The target is a CAT RNA binding domain-containing protein from Corynebacterium.

Target sequence: MKIVRVLNNNVVLATRDDGGEVVLTGWGLGFGKKAGQPVDKSKVKQVFVPEHGRNVDNMGSLLASLDLDYVDLATNLVDGVAGALIPHPESATVIALADHIQMSIKGRA

Starting nanobody, numbered sequentially along the chain: QVQLVESGGGLVQPGRSLRLSCAASGYNFGNFTLAWYRQAPGKQRELVASIIPLFSDDYADSVKGRFTISRDNGKNTVYLQMNSLKPEDTAVYYCNVRGSDYWGQGTQVTVSS

The two are predicted to dock like this:
């Protein structure tokens, strides 16, 4: 899996062997990296696959604007609720919740 | 709240097998990197195996070919199949989500004749 674009130190766009694009997160995953280089898989924390027909660049840009702690929190909250109601939440749902949480806390400061 | 519960440890003779399980609640494993660690008395906690979505699995050299990490996303569970166990594998085994501070209680594996 190769880097398409480094969005920040912790978020990269990458290309799978089949040509599909994903967003990868992890502490230091993008630090010192450039497009075309292989992903350091030892640093990969989460893998986000875009829903069919979704723009991976928009998903990546939104993730890059988020503190990964809020992404972790949102994943935990969705799993807690979705485990009772919806067994497999989409990446867009997790990202939207993380953005909402971050805006609620950060936007009020 | 994330809860991780390891199970499947025990006392076994060398050459035998054990299968460890780690069940999570309040957490969707599906897109996270998961790992098994172990800590023997008087030693630092060490990485044993990791399962990374869409990547090949990684193993410590000391367990490669004997241990297999796997996951069941439907059950939100990660497993460690440990074959050909040796006394050196004696430790408390922990599962962990990469980059998190959440740790379970661990499960004791003792390999002794």
């Amino acid at each position: 899996m190769k880097i398409v674009r480094v969005l920040n130190n912790n978020v990269v766009l990458a290309t799978r062997d089949d040509g599909g694009e994903v967003v990868l997160t992890g502490w230091g995953l993008g630090f010192g990296k450039k497009a075309g280089q292989p992903v350091d898989k030892s640093k990969v924390k989460q893998v986000f696959v875009p829903e069919h027909g979704r723009n991976v660049d928009n998903m990546g840009s939104l993730l890059a604007s988020l503190d990964l702690d809020y992404v972790d929190l949102a994943t935990n909250l969705v799993d807690g609720v979705a485990g009772a109601l919806i067994p497999h939440p989409e990446s867009a749902t997790v990202i939207a919740l993380a953005d909402h949480i971050q805006m609620s806390i950060k936007g009020r400061a | 709240q994330v809860q991780l519960v390891e199970s499947g440890g025990g006392l076994v003779q060398p050459g035998r097998s054990l299968r460890l399980s780690c069940a999570a609640s309040g957490y969707n494993f599906g897109n996270f990197t998961l790992a098994w660690y172990r800590q023997a008395p008087g030693k630092q906690r060490e990485l044993v195996a990791s399962i990374i979505p869409l990547f090949s699995d990684d193993y410590a050299d000391s367990v490669k070919g004997r241990f297999t990490i796997s996951r069941d996303n439907g059950k939100n569970t990660v497993y460690l199949q440990m074959n050909s166990l040796k006394p050196e594998d004696t430790a408390v085994y922990y599962c962990n989500v990469r980059g998190s501070d959440y740790w379970g209680q661990g499960t004791q594996v003792t390999v002794s004749s």

All structures and changes in binding described here are computed predictions, not measurements.

## Step 1: Leu54→Tyr + Gly99→Ile

Q: The binder's Leu54, in CDR2, rests against target Arg16 and Val47, while Gly99, in CDR3, grazes target Lys45. What happens when both grow?

A: The design scores level with the starting sequence, which remains the incumbent, or best so far. Tyr54 adds contacts with target Val49 and Asp17, and Ile99 reaches the target's helix around Thr75. The pose shifts and some CDR1 contacts vanish, perhaps cancelling the gains.

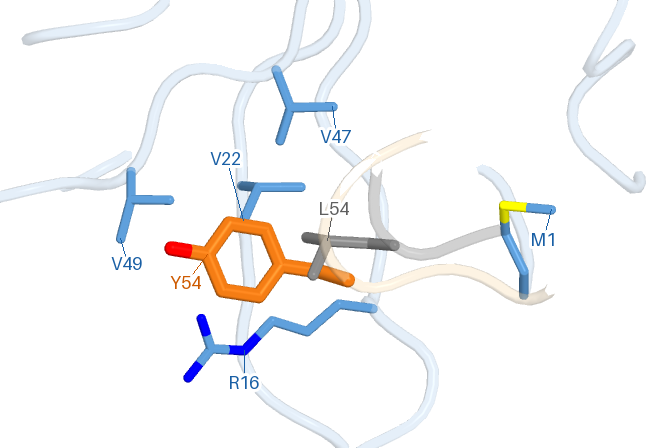
Leu54→Tyr near target Arg16, Val47 and Val49, with the old side chain gray, the new one orange and target residues blue. Throughout, dashed lines are the polar contacts of just the one model drawn; the text follows the consensus of the predictions, so the two can differ.

## Step 2: Thr33→Ile

Q: Thr33, in CDR1, hydrogen-bonds to the target backbone at Val44 and Lys45. How does isoleucine compare?

A: The predicted effect is strongly negative, and no reliable pose emerges. Isoleucine lacks the hydroxyl that bonds to Val44, a likely cause.

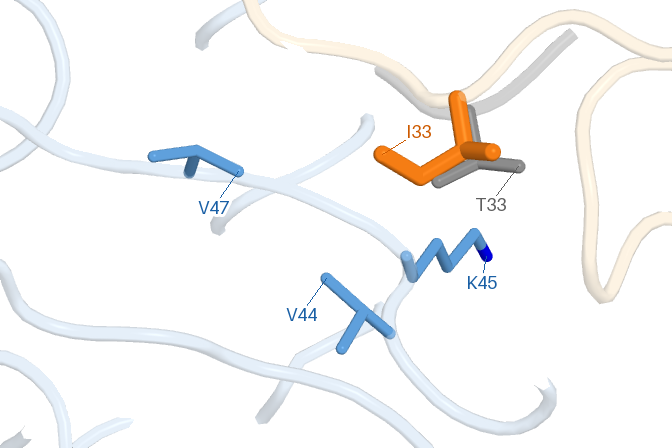
Thr33→Ile near target Val44, Lys45 and Val47.

## Step 3: Phe32→Gly

Q: Phe32, in CDR1, lies against target Lys45, Gln46, Asp72 and Thr75. What does removing its ring do?

A: The prediction hardly moves. Gly32 only brushes the target, but new contacts from binder Gly26 and Tyr27 may compensate.

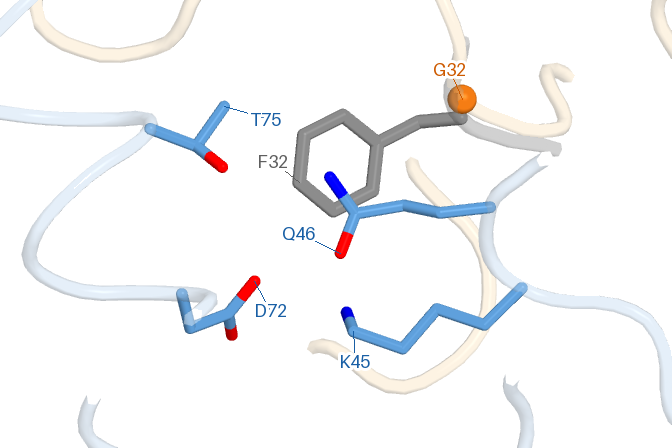
Phe32→Gly near target Lys45, Gln46, Asp72 and Thr75.

## Step 4: Asn31→His

Q: Asn31, in CDR1, hydrogen-bonds to target Gln46 and pairs backbones with Val47. What if it becomes histidine?

A: This variant scores below the incumbent. The ring may be too bulky beside the target's strand, though the pose is too uncertain to tell.

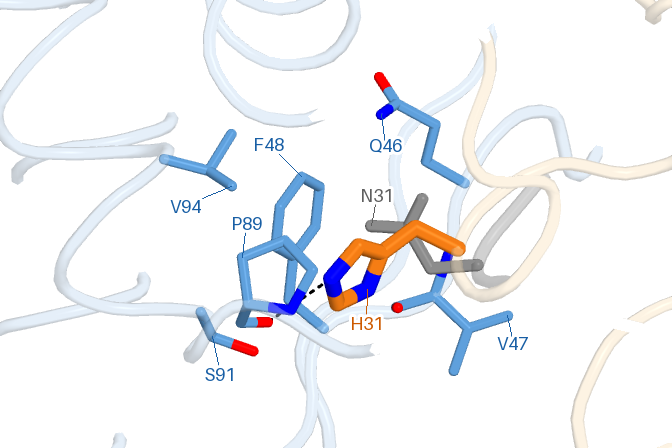
Asn31→His near target Gln46, Val47 and Phe48.

## Step 5: Phe55→Tyr

Q: Phe55, in CDR2, sits among target Met1, Leu24, Val39, Lys41 and Val44. What does an added hydroxyl change?

A: The predicted effect is neutral. Tyr55 bonds to the Met1 backbone but leaves Leu24, Val39 and Val44, apparently an even trade of hydrophobic packing for polar contact.

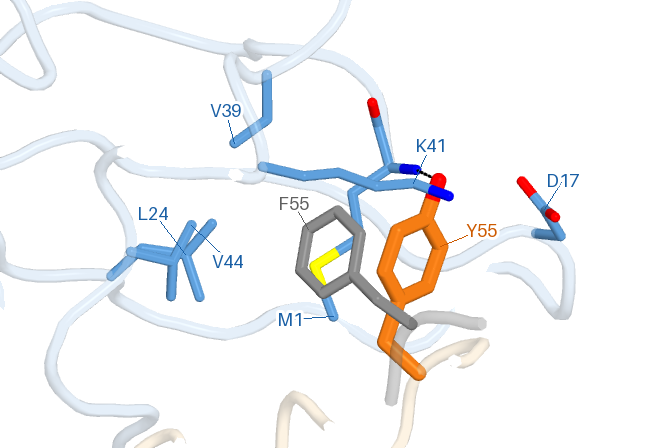
Phe55→Tyr near target Met1, Leu24, Val39, Lys41 and Val44.

## Step 6: Phe32→Tyr

Q: Binder Phe32 spans the target's strand at Gln46 and its helix at Asp72 and Thr75. How does a hydroxyl fare here?

A: The predicted effect is positive, and this becomes the incumbent. Tyr32 keeps most of the packing and hydrogen-bonds to Gln46, Asp72 and Thr75. Since removing the ring changes little, these polar bonds probably explain the gain.

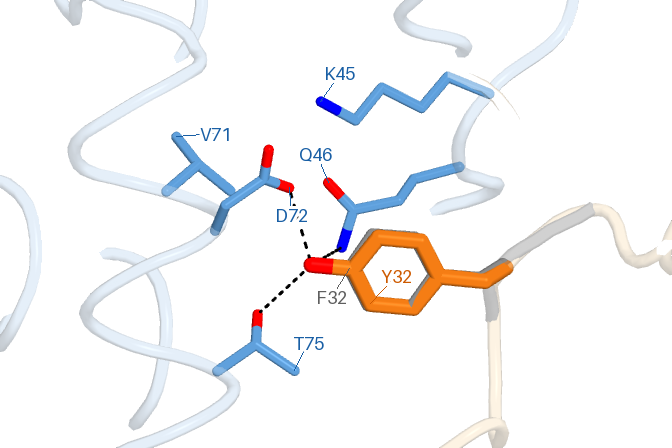
Phe32→Tyr near target Gln46, Asp72 and Thr75.

## Step 7: Asp58→Gly

Q: Asp58, in CDR2, touches target Lys41, its salt-bridge partner in the starting model. What follows from deleting its side chain?

A: The design scores far below the incumbent. Gly58 makes no lasting contact, and binder Asn31 and Tyr32 lose hydrogen bonding. The missing charge beside Lys41 or a looser backbone could be responsible.

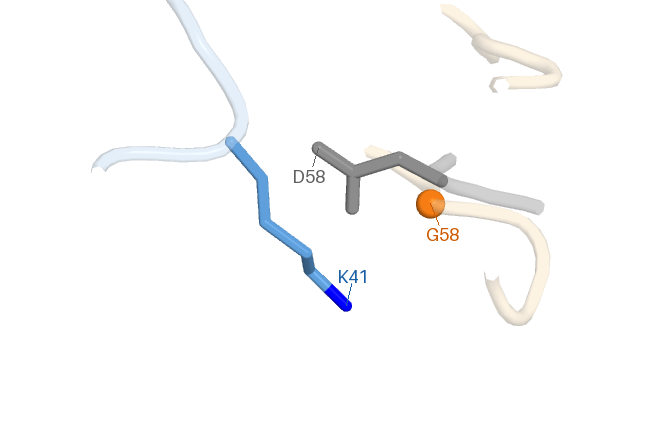
Asp58→Gly near target Lys41.

## Step 8: Asn28→His + Gly99→Val

Q: Asn28, in CDR1, meets target Asp79 and Pro89, and binder Gly99 skims target Lys45. What do larger residues bring?

A: Together, their predicted effect is negative. His28 bonds to target Asp79 and Pro87, and Val99 touches Asp72, while binder Tyr27, Leu54 and Phe55 give up some contacts. Neither mutation can be blamed separately.

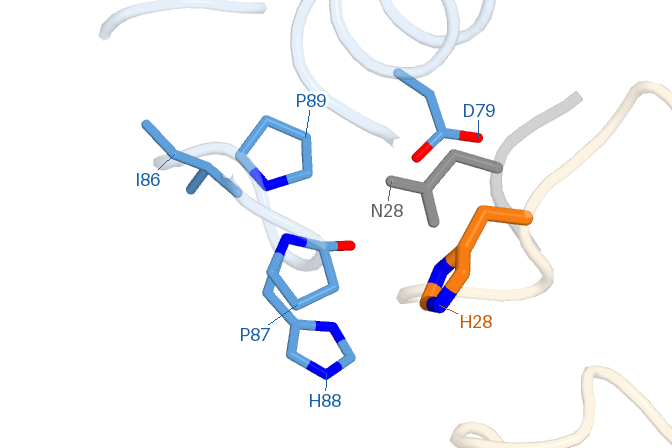
Asn28→His near target Asp79, Pro87 and Pro89.

## Step 9: Asn28→Ser

Q: What about shrinking binder Asn28, still beside target Asp79 and Pro89?

A: It scores about even with the incumbent and is not kept. Ser28 hydrogen-bonds to target Asp79 and His88, which may just replace the lost packing.

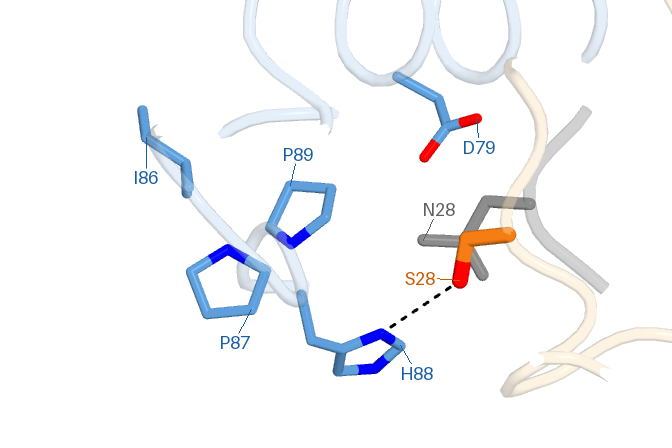
Asn28→Ser near target Asp79, His88 and Pro89.

## Step 10: Asn31→Ser

Q: The side chain of binder Asn31 now bonds to target Gln46 and the Val47 backbone. How does a shorter polar residue do?

A: Serine scores below the incumbent. It keeps the Gln46 bond and the backbone pairing, but its side chain misses Val47, and neighboring Tyr32 loses hydrogen bonds. Asparagine's reach seems to matter.

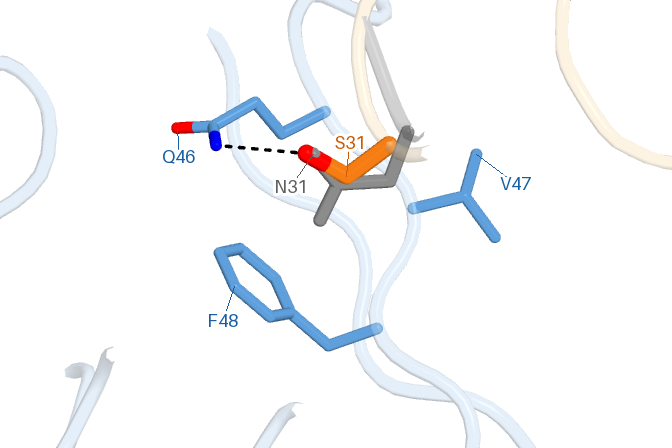
Asn31→Ser near target Gln46 and Val47.

## Step 11: Asn28→Ser + Ser100→Thr

Q: Binder Asn28 contacts target Asp79 and Pro89, whereas Ser100, in CDR3, has no stable partner. What if both change?

A: The pair scores above the incumbent, and both mutations carry forward. Ser28 makes only glancing contact, Thr100 brushes target Lys45 and Asp72, and binder Gly99 gains a backbone bond to Lys45. Because Ser28 alone is neutral, Thr100 probably contributes, perhaps by steadying CDR3.

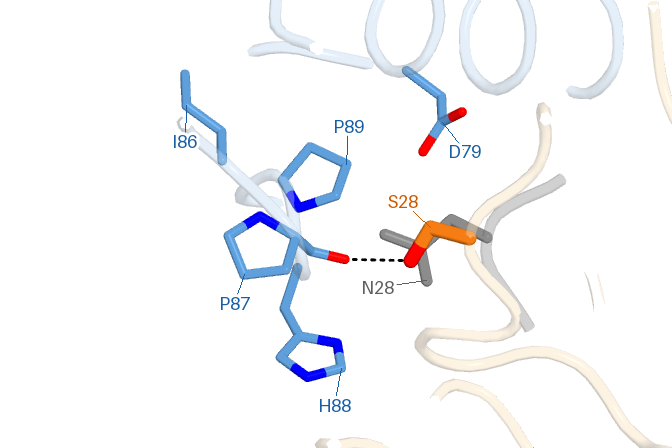
Asn28→Ser near target Asp79, His88 and Pro89.

## Step 12: Gly26→Arg

Q: Gly26, in CDR1, scarcely meets target Asn76 and Asp79. What does a long, positive side chain do there?

A: The prediction is essentially unchanged, so glycine stays. Arg26 remains just as peripheral and forms no salt bridge with Asp79.

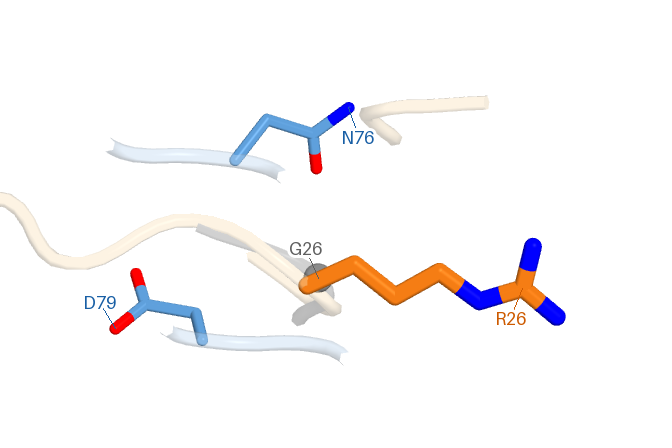
Gly26→Arg near target Asn76 and Asp79.

## Step 13: Arg98→Phe

Q: Arg98, in CDR3, hydrogen-bonds to the target backbone at Lys41, Ser42 and Val44. How does an aromatic ring compare?

A: The two roughly tie, and the incumbent stands. Phe98 lies along target Lys43, Val44 and Lys45, so packing may substitute for the lost bonds.

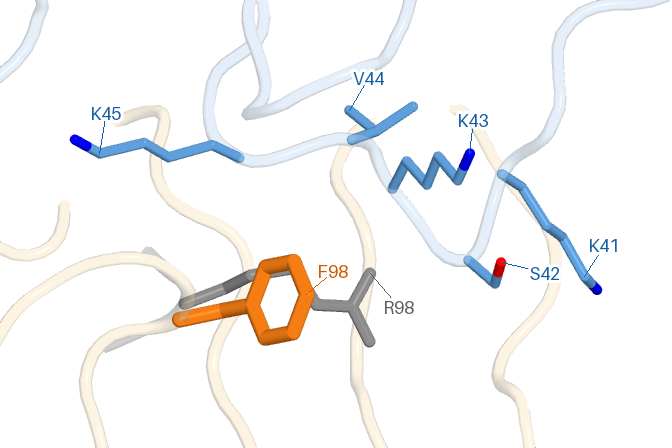
Arg98→Phe near target Lys41 through Lys45.

## Step 14: Tyr27→Asn

Q: Tyr27, in CDR1, leans on target Thr75 and Asn76 and bonds to Asp72 and Asp79. What happens with a small amide?

A: The predicted effect is positive, giving a new incumbent. Asn27 keeps its backbone bond to Asp79, bonds to the target's Ala84 backbone and touches Pro87. Binder Val2 and Ser28 gain hydrogen bonds too, suggesting that the region settles more snugly.

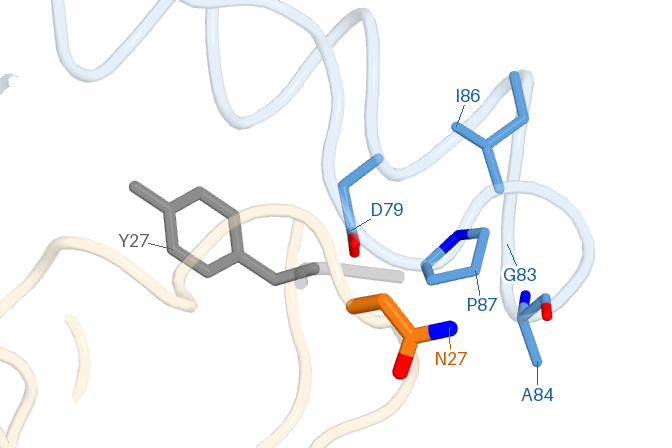
Tyr27→Asn near target Asp79, Ala84 and Pro87, with the old binder laid onto the new pose.

## Step 15: Asn31→Gly + Pro53→Glu

Q: Binder Asn31 hydrogen-bonds to target Val47, and Pro53, in CDR2, presses against the same residue. What does replacing both do?

A: The result scores far below the incumbent. Gly31 retains only the backbone pairing, and Glu53 puts a charge against hydrophobic Val47. Either could hurt, as could added loop flexibility.

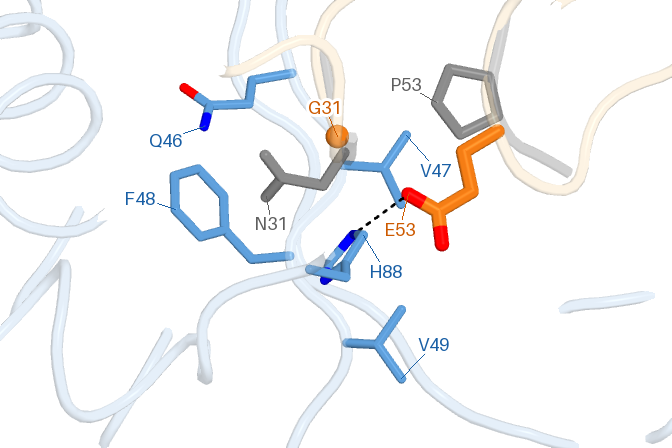
Asn31→Gly + Pro53→Glu near target Gln46, Val47 and Val49.

## Step 16: Phe29→Ile

Q: Phe29, in CDR1, covers target Thr75, Asn76 and Asp79. How does a branched hydrophobic residue fare?

A: A large negative effect is predicted. Ile29 has no persistent target contact, and binder Val2 and Ser28 lose hydrogen bonds. The ring likely both reaches the helix and supports its own loop.

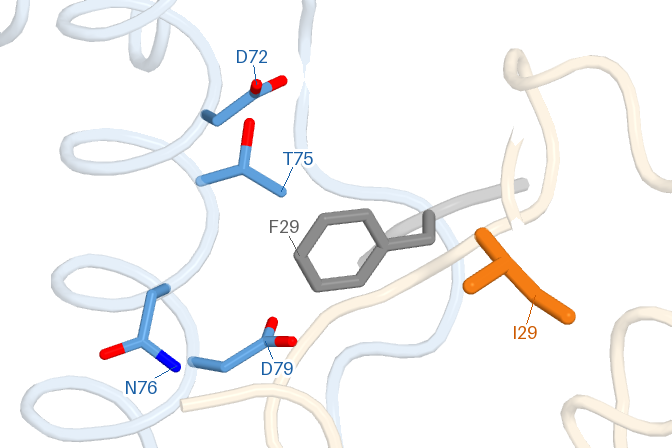
Phe29→Ile near target Thr75, Asn76 and Asp79.

## Step 17: Ile52→Leu

Q: Ile52, in CDR2, nestles against target Lys41 and Val44. What comes of swapping in its isomer?

A: Leucine scores far below isoleucine. It keeps Val44 but loses Lys41, and distant contacts from binder Val2, Ser28 and Phe29 also go. Branching here may set how the whole binder sits.

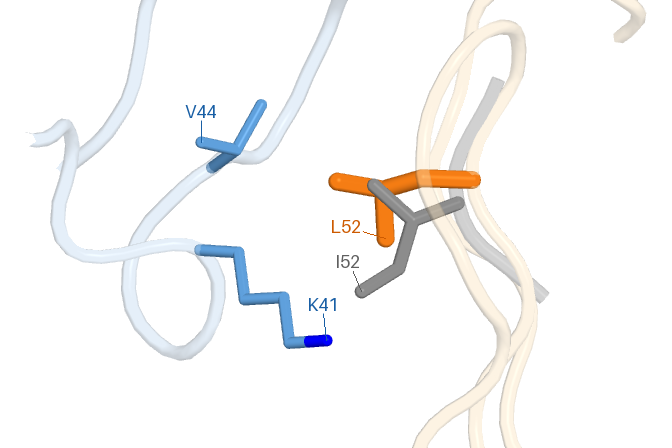
Ile52→Leu near target Lys41 and Val44.

## Step 18: Tyr32→Trp

Q: Binder Tyr32 hydrogen-bonds to target Gln46, Asp72 and Thr75. What does a larger aromatic do?

A: The predicted effect is sharply negative. Trp32 touches those residues without hydrogen-bonding to them, and binder Asn27 and Ser28 lose contacts with target Asp79. Its bulk probably displaces CDR1, compounding the loss of the hydroxyl.

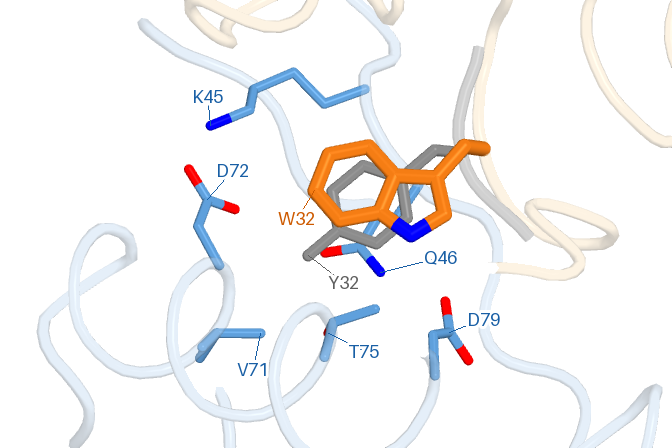
Tyr32→Trp near target Gln46, Asp72, Thr75 and Asp79.

## What this target wants

The best design, from step 14, carries Tyr27→Asn + Asn28→Ser + Phe32→Tyr + Ser100→Thr. It scores far above the start, with a confidently predicted interface.

Final sequence: QVQLVESGGGLVQPGRSLRLSCAASGNSFGNYTLAWYRQAPGKQRELVASIIPLFSDDYADSVKGRFTISRDNGKNTVYLQMNSLKPEDTAVYYCNVRGTDYWGQGTQVTVSS

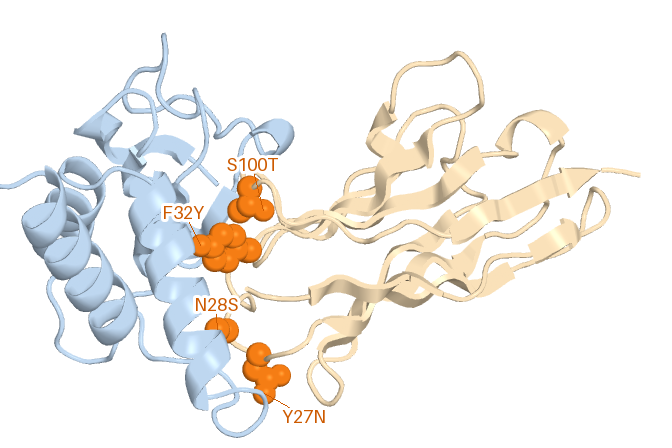
The final complex, with the target pale blue, the binder pale orange and side chains that differ from the start as orange spheres.

The predictions favor precisely sized polar side chains along the target's Val44 to Val47 stretch: binder Asn31 and Thr33 for its backbone, and Tyr32 to bridge to the helix. Around target Asp79, they favor an aromatic Phe29 and a small, polar Asn27. Near target Lys41, they prefer the binder's beta-branched Ile52 and acidic Asp58. Binder Thr100 is favored alongside Ser28.

Binder positions 26, 55 and 98 tolerate the replacements tried. The changes to avoid are tryptophan at 32, resizing Asn31, stripping the polar groups from Thr33 or Asp58, and the mild-looking swaps Phe29→Ile and Ile52→Leu.